The starting design was a 68-residue minibinder with three helices, modelled against a GyrI-like domain-containing protein from Eubacteriales.

Target sequence: MIQERFENITLAYQRSIGPYGQHNRHFMENFKQTLDREQLLDDQSVIFGIALDDPTRVAAEKLRYDLGLVLRRGQSTSLETRTLEDGLYAVFEVPHTEADILSFWKDLPVLTQGLPADWRRPIIERYAAPMIARHLCEMCVPLIRPL

Starting sequence: DEDFEAALKAFDKKLAQMSDEFSPEKLKEIREIFEELLEFFKSQGLNPGGVNVYAALFAMLFFPDDDQ

The predicted pose of the binder on its target:
């Protein structure tokens, strides 16, 4: 685990609204096709996955999930953009397998023991092209900022 | 505690909607993880809202063995 500050991040994003499930795979595929058509995908691209709503409190047909490309200097896009709130994150490298991702969630209390985790903000899934090429993804746990 | 029981019941309803996507053994594993996380947040004095527990479900949908 490393601590990393996310600052000045602008996401070029698309939002899926509806039940979580198999359609989210098609959402990622379609998002990547859109980015490719705008020549925004390369071997340094970073995509964030952000689930915005609690499925235990929000009706399935209203659940929001964002896929966002982290825009680099000099990139422009016709996609809608939004800024990510600046903040500190605990970044966990996780093998990009079902078993290891489930183990991350199972071990989350132990992994964050002694960290000032901010449970009111979403955990960010980070899919950086160099890491995906190594069969790794990153789970970014937001931390409470000092005043 | 009523909020935690409601959250678990709502999650069980979501799992039932996903029964075609995962084996019964996998659904059981996911539910156990969610229940343990709810107990953890309860022990921290937190409400279940605002915790993004379903991210594990999304990560599974992007699983590289389906490499698409």

Helix 1 lay along the target loop bearing Pro55, Thr56 and Arg57. Helix 2 covered a hydrophobic stretch of the target comprising Leu102, Trp105, Leu108, Pro109 and Trp119, with binder Lys26 forming a salt bridge to target Glu98. Helix 3 sat between target Trp105 and the segment from Ala51 to Pro55.

All structures and binding outcomes here were computed, and none was measured in an assay. Each mutant was compared with the baseline, the best design up to that point. Replaced residues belong to the binder, and their contact partners to the target.

The first mutant combined Ile33 to Phe, Pro48 to Ala and Ala59 to Glu. Ile33 had packed against target Leu102, Trp105 and Lys106, while Pro48 grazed Asp54 and Arg57, and Ala59 grazed Glu125. In short, binding was likely much worse. No reliable pose emerged, so crowding at position 33 and repulsion between Glu59 and target Glu125 remained only possibilities.

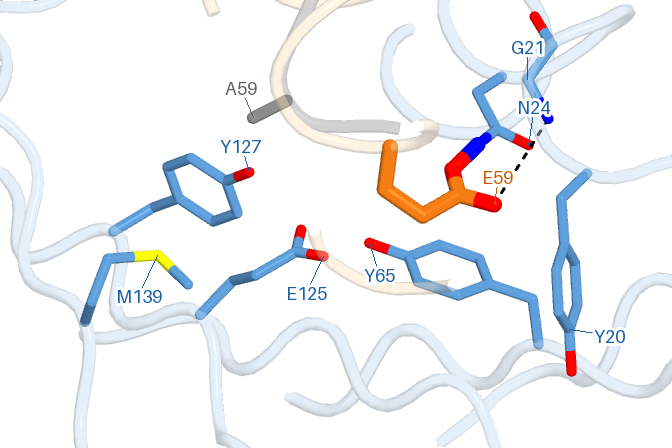
Ala59 to Glu near target Tyr20, Tyr65 and Glu125, with the old side chain gray, the new one orange and target residues blue. In every panel, a dashed line is a polar contact in that particular model; some don't hold up in repeat predictions, and the text doesn't count them.

Phe11 to Trp was paired with Ala56 to Thr. Phe11 had no stable contact, and Ala56 rested on target Trp105. When these were introduced, the predicted complex was about as tight as before. Thr56 also reached target Glu125, while Trp11 stayed off the interface. Neither was kept.

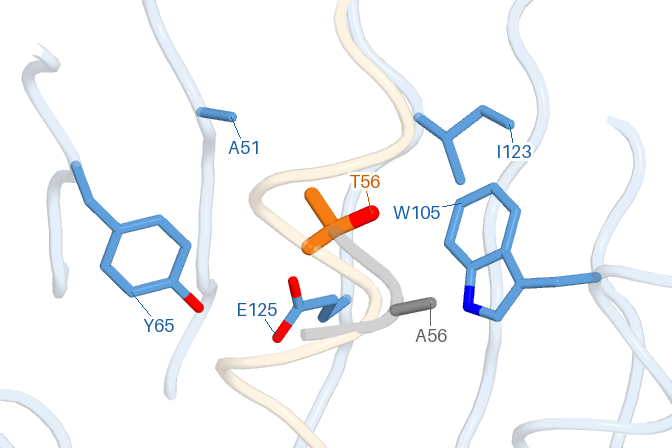
Ala56 to Thr among target Trp105, Ile123 and Glu125.

Leu57 to Phe and Pro64 to Leu changed a residue with no lasting contact and one that brushed target His96. Applied to the baseline, they favored predicted binding, and both were carried forward. Leu64 packed against target Glu98, plausibly because leucine reaches farther than proline. Phe57 made no consistent contact, though an indirect contribution could not be excluded.

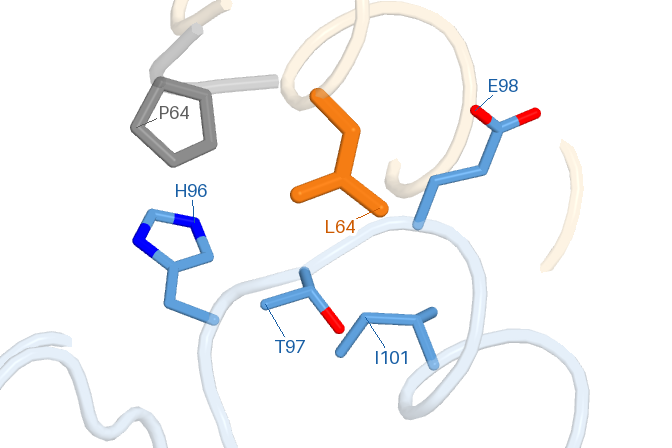
Pro64 to Leu beside target His96, Glu98 and Ile101.

Val51 to Ile was combined with Ala56 to Thr. Val51 had lain against target Leu52 and Asp53, and Ala56 against Trp105. Their effect was to raise predicted affinity, and this mutant became the baseline. The pose shifted, and Thr56 added packing and a backbone hydrogen bond at target Ile123, while Ile51 only skimmed Asp54 and Trp119. Threonine had brought no gain earlier, so any benefit probably depended on its surroundings.

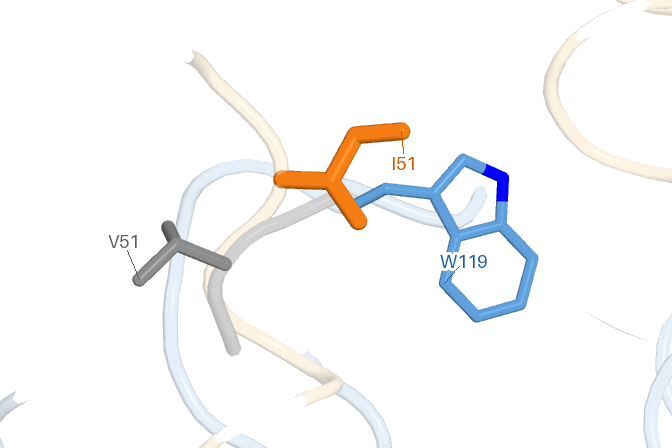
Val51 to Ile near target Trp119.

Gly50 to Gln and Phe62 to Gln altered a loop residue just touching target Trp119 and Arg120, and a ring packed on target Tyr20. Introducing them lowered predicted affinity. Gln50 gained packing on Arg120, but Gln62 left Tyr20 for Gly21, and binder Lys14 lost its hold on target Val58 and Ala60. Those losses may have outweighed the gain.

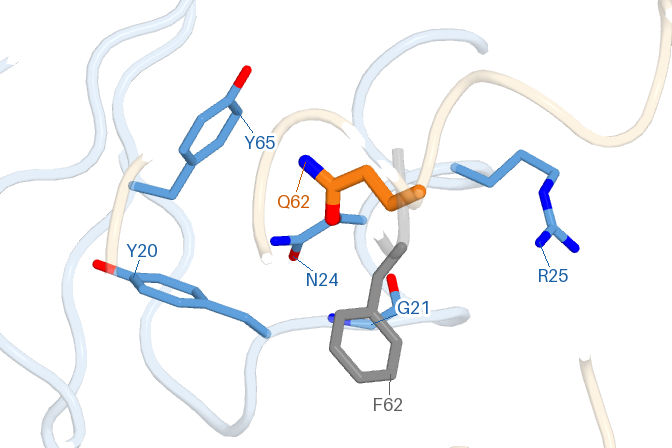
Phe62 to Gln near target Tyr20, Gly21 and Arg25.

The next mutant carried Tyr54 to Phe, Ala55 to Gly and Phe62 to Gln. Tyr54 had grazed target Asp54 and Pro55, Ala55 had packed on Ala51 and Asp53, and Phe62 on Tyr20. The forecast was worse binding. Phe54 and Gly55 touched the target only lightly, and Gln62 again traded Tyr20 for Gly21, suggesting that the ring was useful in this baseline.

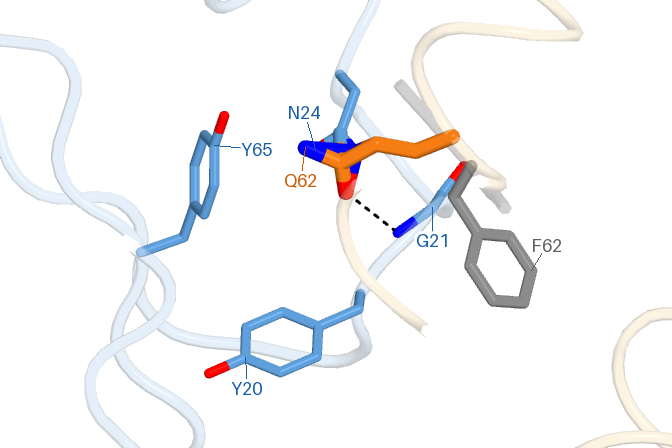
Phe62 to Gln near target Tyr20, Gly21 and Asn24.

Glu29 to Val, Met60 to Leu and Phe63 to Ile were tested together. Glu29 had brushed target Leu102, Met60 had contacted Ile101, Trp105, Glu125 and Met139, and Phe63 had met Tyr20, Asn24 and Tyr65. With these in place, the modelled complex was far weaker. Val29 still brushed Leu102, but in a shifted pose Leu60 packed only on Leu102, and Ile63 moved toward His96 and Ile101. Branched side chains may have fitted poorly where a flexible chain and a flat ring had sat.

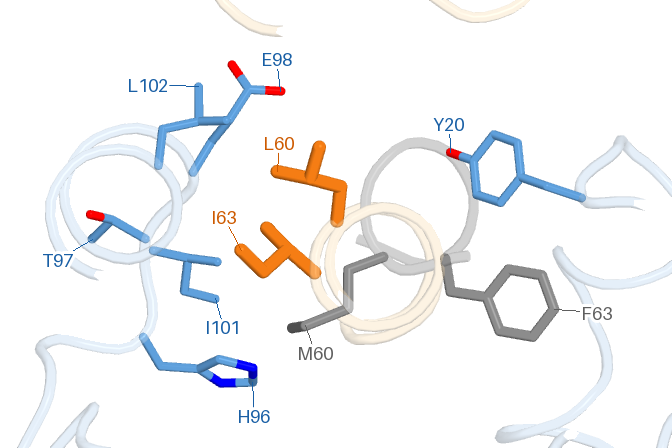
Phe63 to Ile and Met60 to Leu near target Tyr20, His96, Ile101 and Leu102.

Lys14 to Gln accompanied Phe62 to Gln. Lys14 had hydrogen-bonded to the backbone of target Val58 and packed on Ala60, while Phe62 lay on Tyr20. On this baseline, the pair disfavored predicted binding. Gln14 made only glancing contacts and Gln62 moved to Gly21, so the likely cost was a lost hydrogen bond along with lost ring packing.

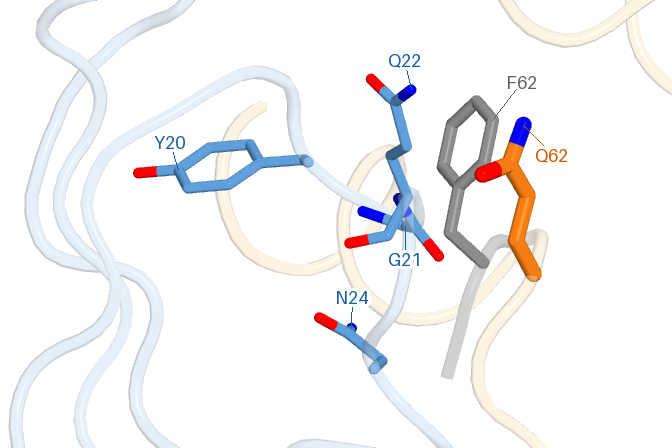
Phe62 to Gln beside target Tyr20, Gly21 and Gln22.

Phe41 to Tyr and Phe58 to Gln changed rings that packed on target Trp119 and on target Tyr20 and Pro55, respectively. The result was a large fall in predicted affinity. Tyr41 held on to Trp119, whereas Gln58 scarcely reached either partner. A polar amide was probably a poor match for those two rings.

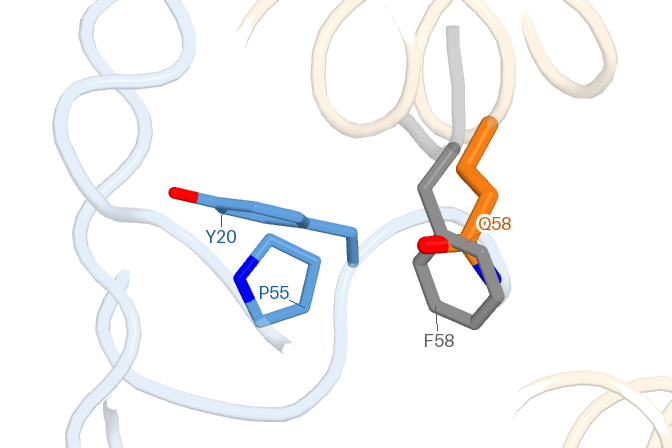
Phe58 to Gln beside target Tyr20 and Pro55.

The same positions, facing target Trp119 and the Tyr20 and Pro55 pair, next received Phe41 to Ala and Phe58 to Ile. Introducing these sharply lowered computed affinity. Ala41 lost Trp119 and Ile58 retained only Tyr20, so reduced hydrophobic packing at either site could have been responsible.

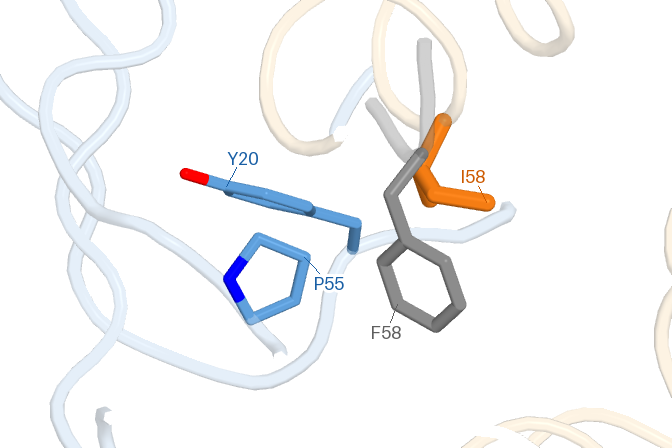
Phe58 to Ile beside target Tyr20 and Pro55.

Leu46 to Arg was paired with Phe58 to Tyr. Leu46 had rested on target Trp119, and Phe58 on Tyr20 and Pro55. In brief, much worse binding was expected. The pose shifted, and Arg46 hydrogen-bonded to target Thr56 but came close to the like charge of Arg57. Tyr58 lost Pro55. Both repulsion and poorer packing were plausible causes.

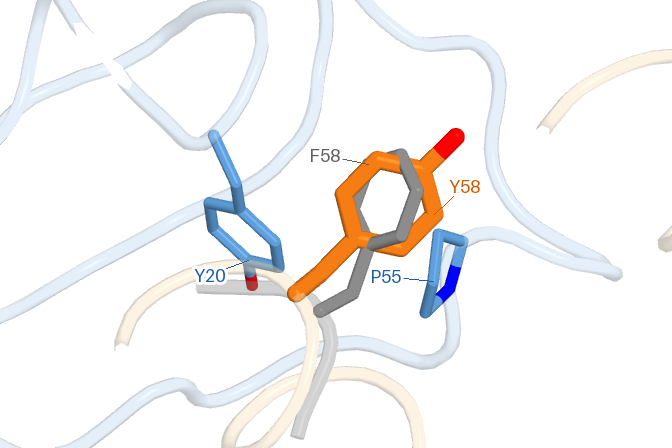
Phe58 to Tyr beside target Tyr20 and Pro55.

Gly50 to Gln, Ala55 to Gly and Phe58 to Met followed. Gly50 had skimmed target Trp119 and Arg120, Ala55 had packed on Ala51 and Asp53, and Phe58 on Tyr20 and Pro55. When they were introduced, the predicted complex was tighter, and all three entered the baseline. Gln50 packed on Arg120, and Gly55 made only light contacts. Unlike the other replacements at its position, Met58 kept both partners, perhaps because it is flexible as well as nonpolar. Its own share of the gain was not isolated.

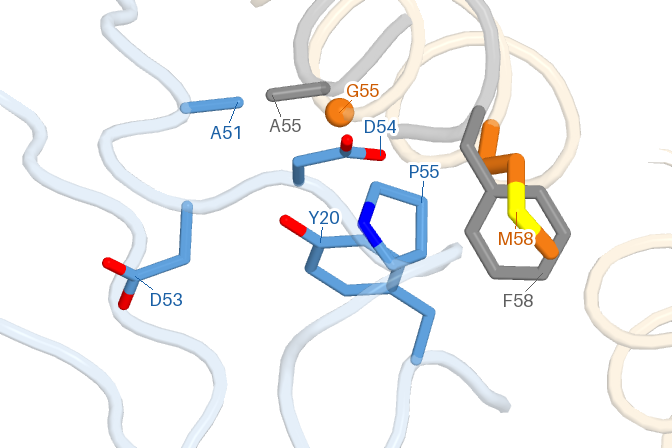
Ala55 to Gly and Phe58 to Met near target Tyr20, Ala51, Asp53 and Pro55.

Glu21 to Asp and Gln50 to Trp affected a salt bridge to target Arg25 and packing on target Arg120. Applied to the baseline, they disfavored computed binding. Asp21 lost the bridge and merely brushed Gln22, probably because it was too short. Trp50 found no partner beyond Arg120.

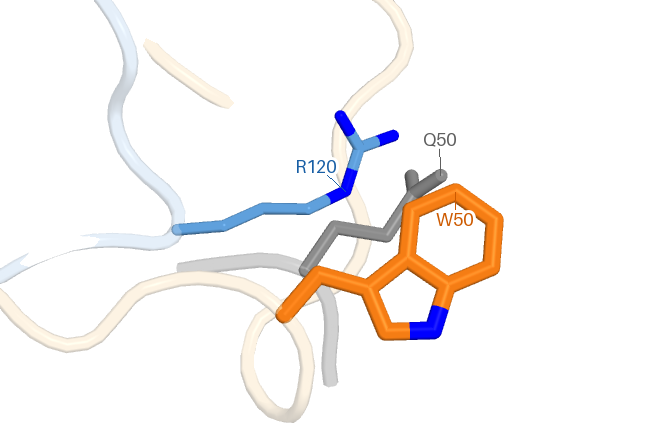
Gln50 to Trp beside target Arg120.

Glu36 to Phe was combined with Phe62 to Ile. Glu36 had grazed target Lys106, while Phe62 packed on Tyr20 and Gly21 and made a backbone hydrogen bond to Arg25. Their effect was to lower predicted affinity. Phe36 reached target Pro109 as binder Leu37 lost it, and Ile62 gained Asn24 but gave up Tyr20 and Arg25. The new packing apparently did not repay the losses.

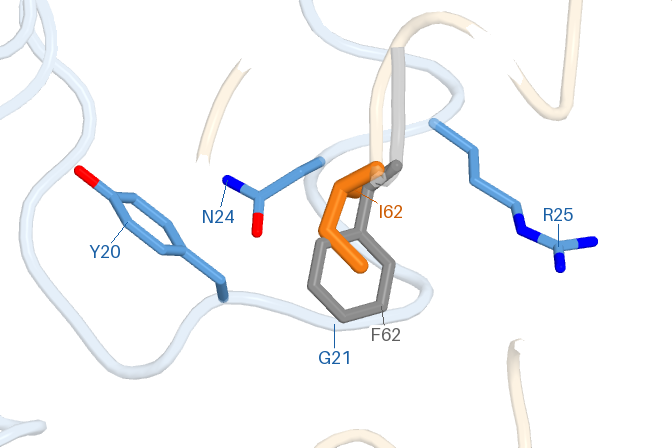
Phe62 to Ile near target Tyr20, Gly21, Asn24 and Arg25.

Gly49 to Glu and Tyr54 to Phe changed a residue barely reaching target Arg57 and a ring lying on target Pro55. Introducing them raised predicted affinity, and both were retained. Phe54 packed on Asp54 as well as Pro55. Glu49 formed no salt bridge, although longer-range attraction to Arg57 was possible. Phe54 had also appeared in a weaker mutant, so the credit could not be assigned.

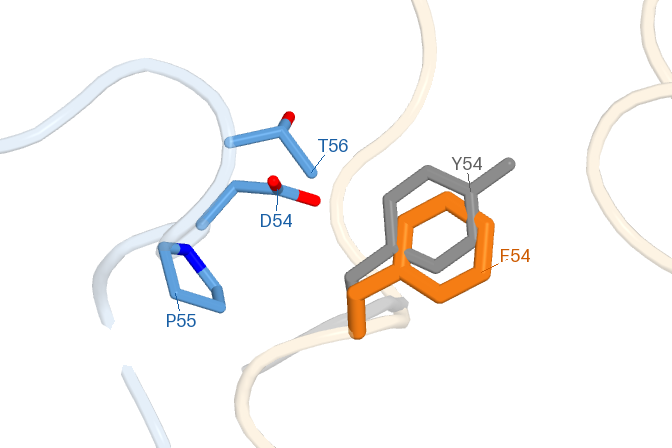
Tyr54 to Phe beside target Asp54, Pro55 and Thr56.

Phe22 to Leu was paired with Lys26 to Ile. Phe22 had brushed target Glu98, and Lys26 had formed a salt bridge with it while packing on it and Leu102. In short, binding was likely unchanged, and the baseline stood. Leu22 made no stable contact, and Ile26 preserved the packing, suggesting that the bridge was dispensable.

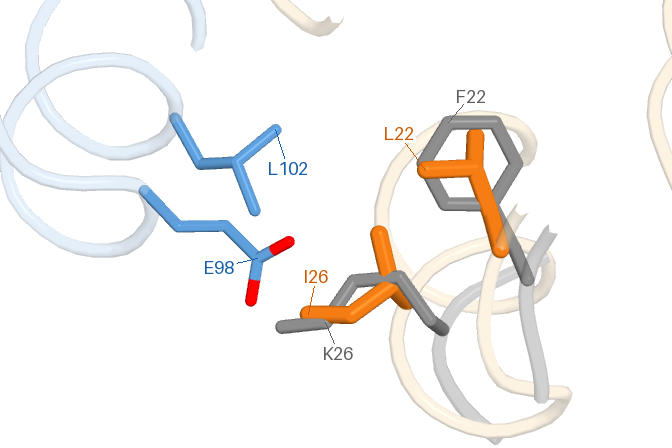
Lys26 to Ile and Phe22 to Leu near target Glu98 and Leu102.

Lys14 to Gln and Phe62 to Gln were then retested. Lys14 now hydrogen-bonded to the backbone of target Pro55 and Val58, and Phe62 packed on Tyr20 and Gly21. With the pair introduced, the modelled complex was essentially no different, and neither was adopted. This time Gln14 kept both bonds and Gln62 gained one to target Asn24, which may explain why the earlier penalty disappeared.

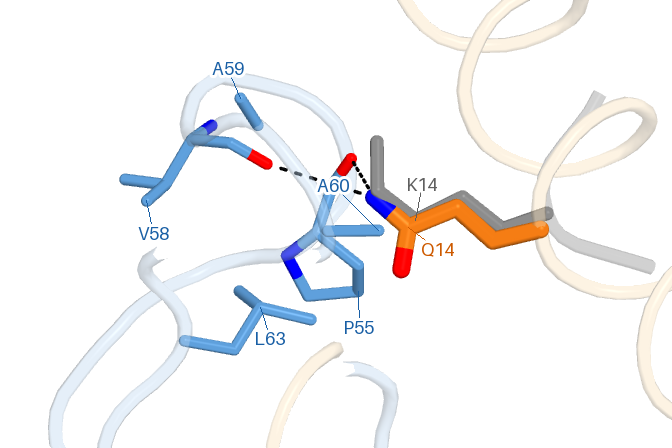
Lys14 to Gln near target Pro55, Val58 and Ala60.

Phe40 to Trp accompanied Phe62 to Asp. Phe40 had packed on target Pro109 and Trp119, and Phe62 on Tyr20 and Gly21. Applied to the baseline, they disfavored predicted binding. Trp40 kept both partners, while Asp62 left Tyr20 and hydrogen-bonded to the backbone of Asn24 and Arg25. Binder Lys14 lost its bonds to target Pro55 and Val58, a possible source of the decline.

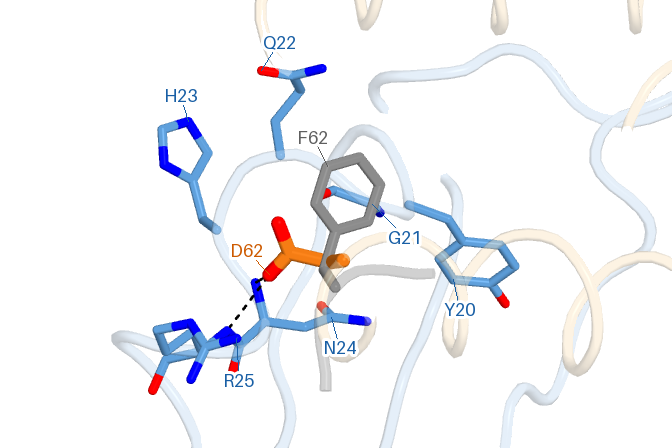
Phe62 to Asp near target Tyr20, Asn24 and Arg25.

Lys14 to Gln, Phe40 to Tyr and Phe62 to Gln were combined. Lys14 had bonded to target Pro55 and Val58, Phe40 had covered Pro109 and Trp119, and Phe62 had met Tyr20 and Gly21. Together they left predicted affinity about level, and none was kept. Gln14 preserved both bonds, Tyr40 retained only Pro109, and Gln62 hydrogen-bonded to Gly21 and Asn24, perhaps offsetting the lost packing.

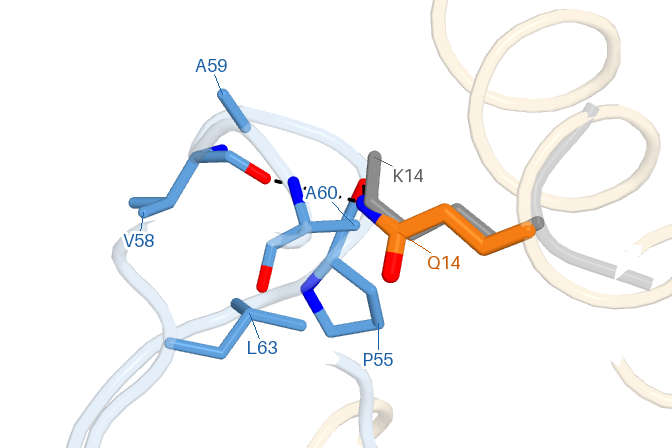
Lys14 to Gln near target Pro55, Val58, Ala60 and Leu63.

The best design overall carried Glu49, Gln50, Ile51, Phe54, Gly55, Thr56, Phe57, Met58 and Leu64. It was predicted to bind far better than the start, with a confidently modelled interface.

Final sequence: DEDFEAALKAFDKKLAQMSDEFSPEKLKEIREIFEELLEFFKSQGLNPEQINVFGTFMAMLFFLDDDQ

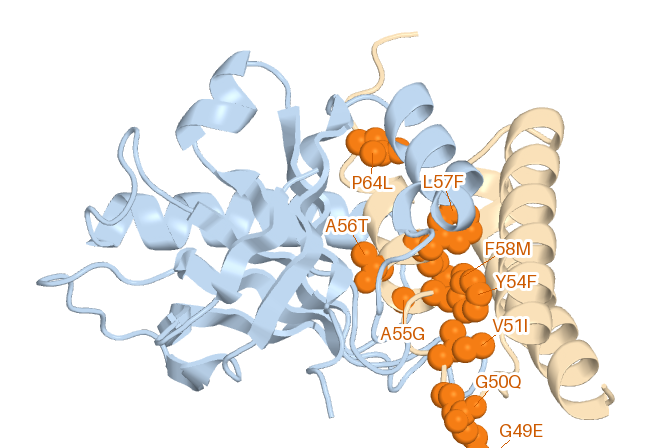
The final complex, with the target pale blue, the binder pale orange and side chains differing from the start as orange spheres.

The predictions favored nonpolar cover for the target surface from Leu102 to Trp119, supplied by binder Ile33, Leu37, Phe40, Phe41 and Leu46. They also favored a flexible nonpolar Met58 on target Tyr20 and Pro55, Phe54 on Pro55, Met60 against Ile101 and Met139, Phe63 against Met28 and Tyr65, and Leu64 against Glu98 and Ile101. Useful polar contacts appeared to go largely to the target backbone, from binder Lys14, Asn52 and Thr56. Binder position 62 did best as phenylalanine, although glutamine was tolerated in mutants where it hydrogen-bonded to target Asn24.

Because replacements came in groups, the cautions were tentative. The predictions disfavored mutants with polar or branched residues at binder position 58, branched residues at 60 and 63, alanine at 41, a shortened acid at 21, or a positive charge at 46 near target Arg57.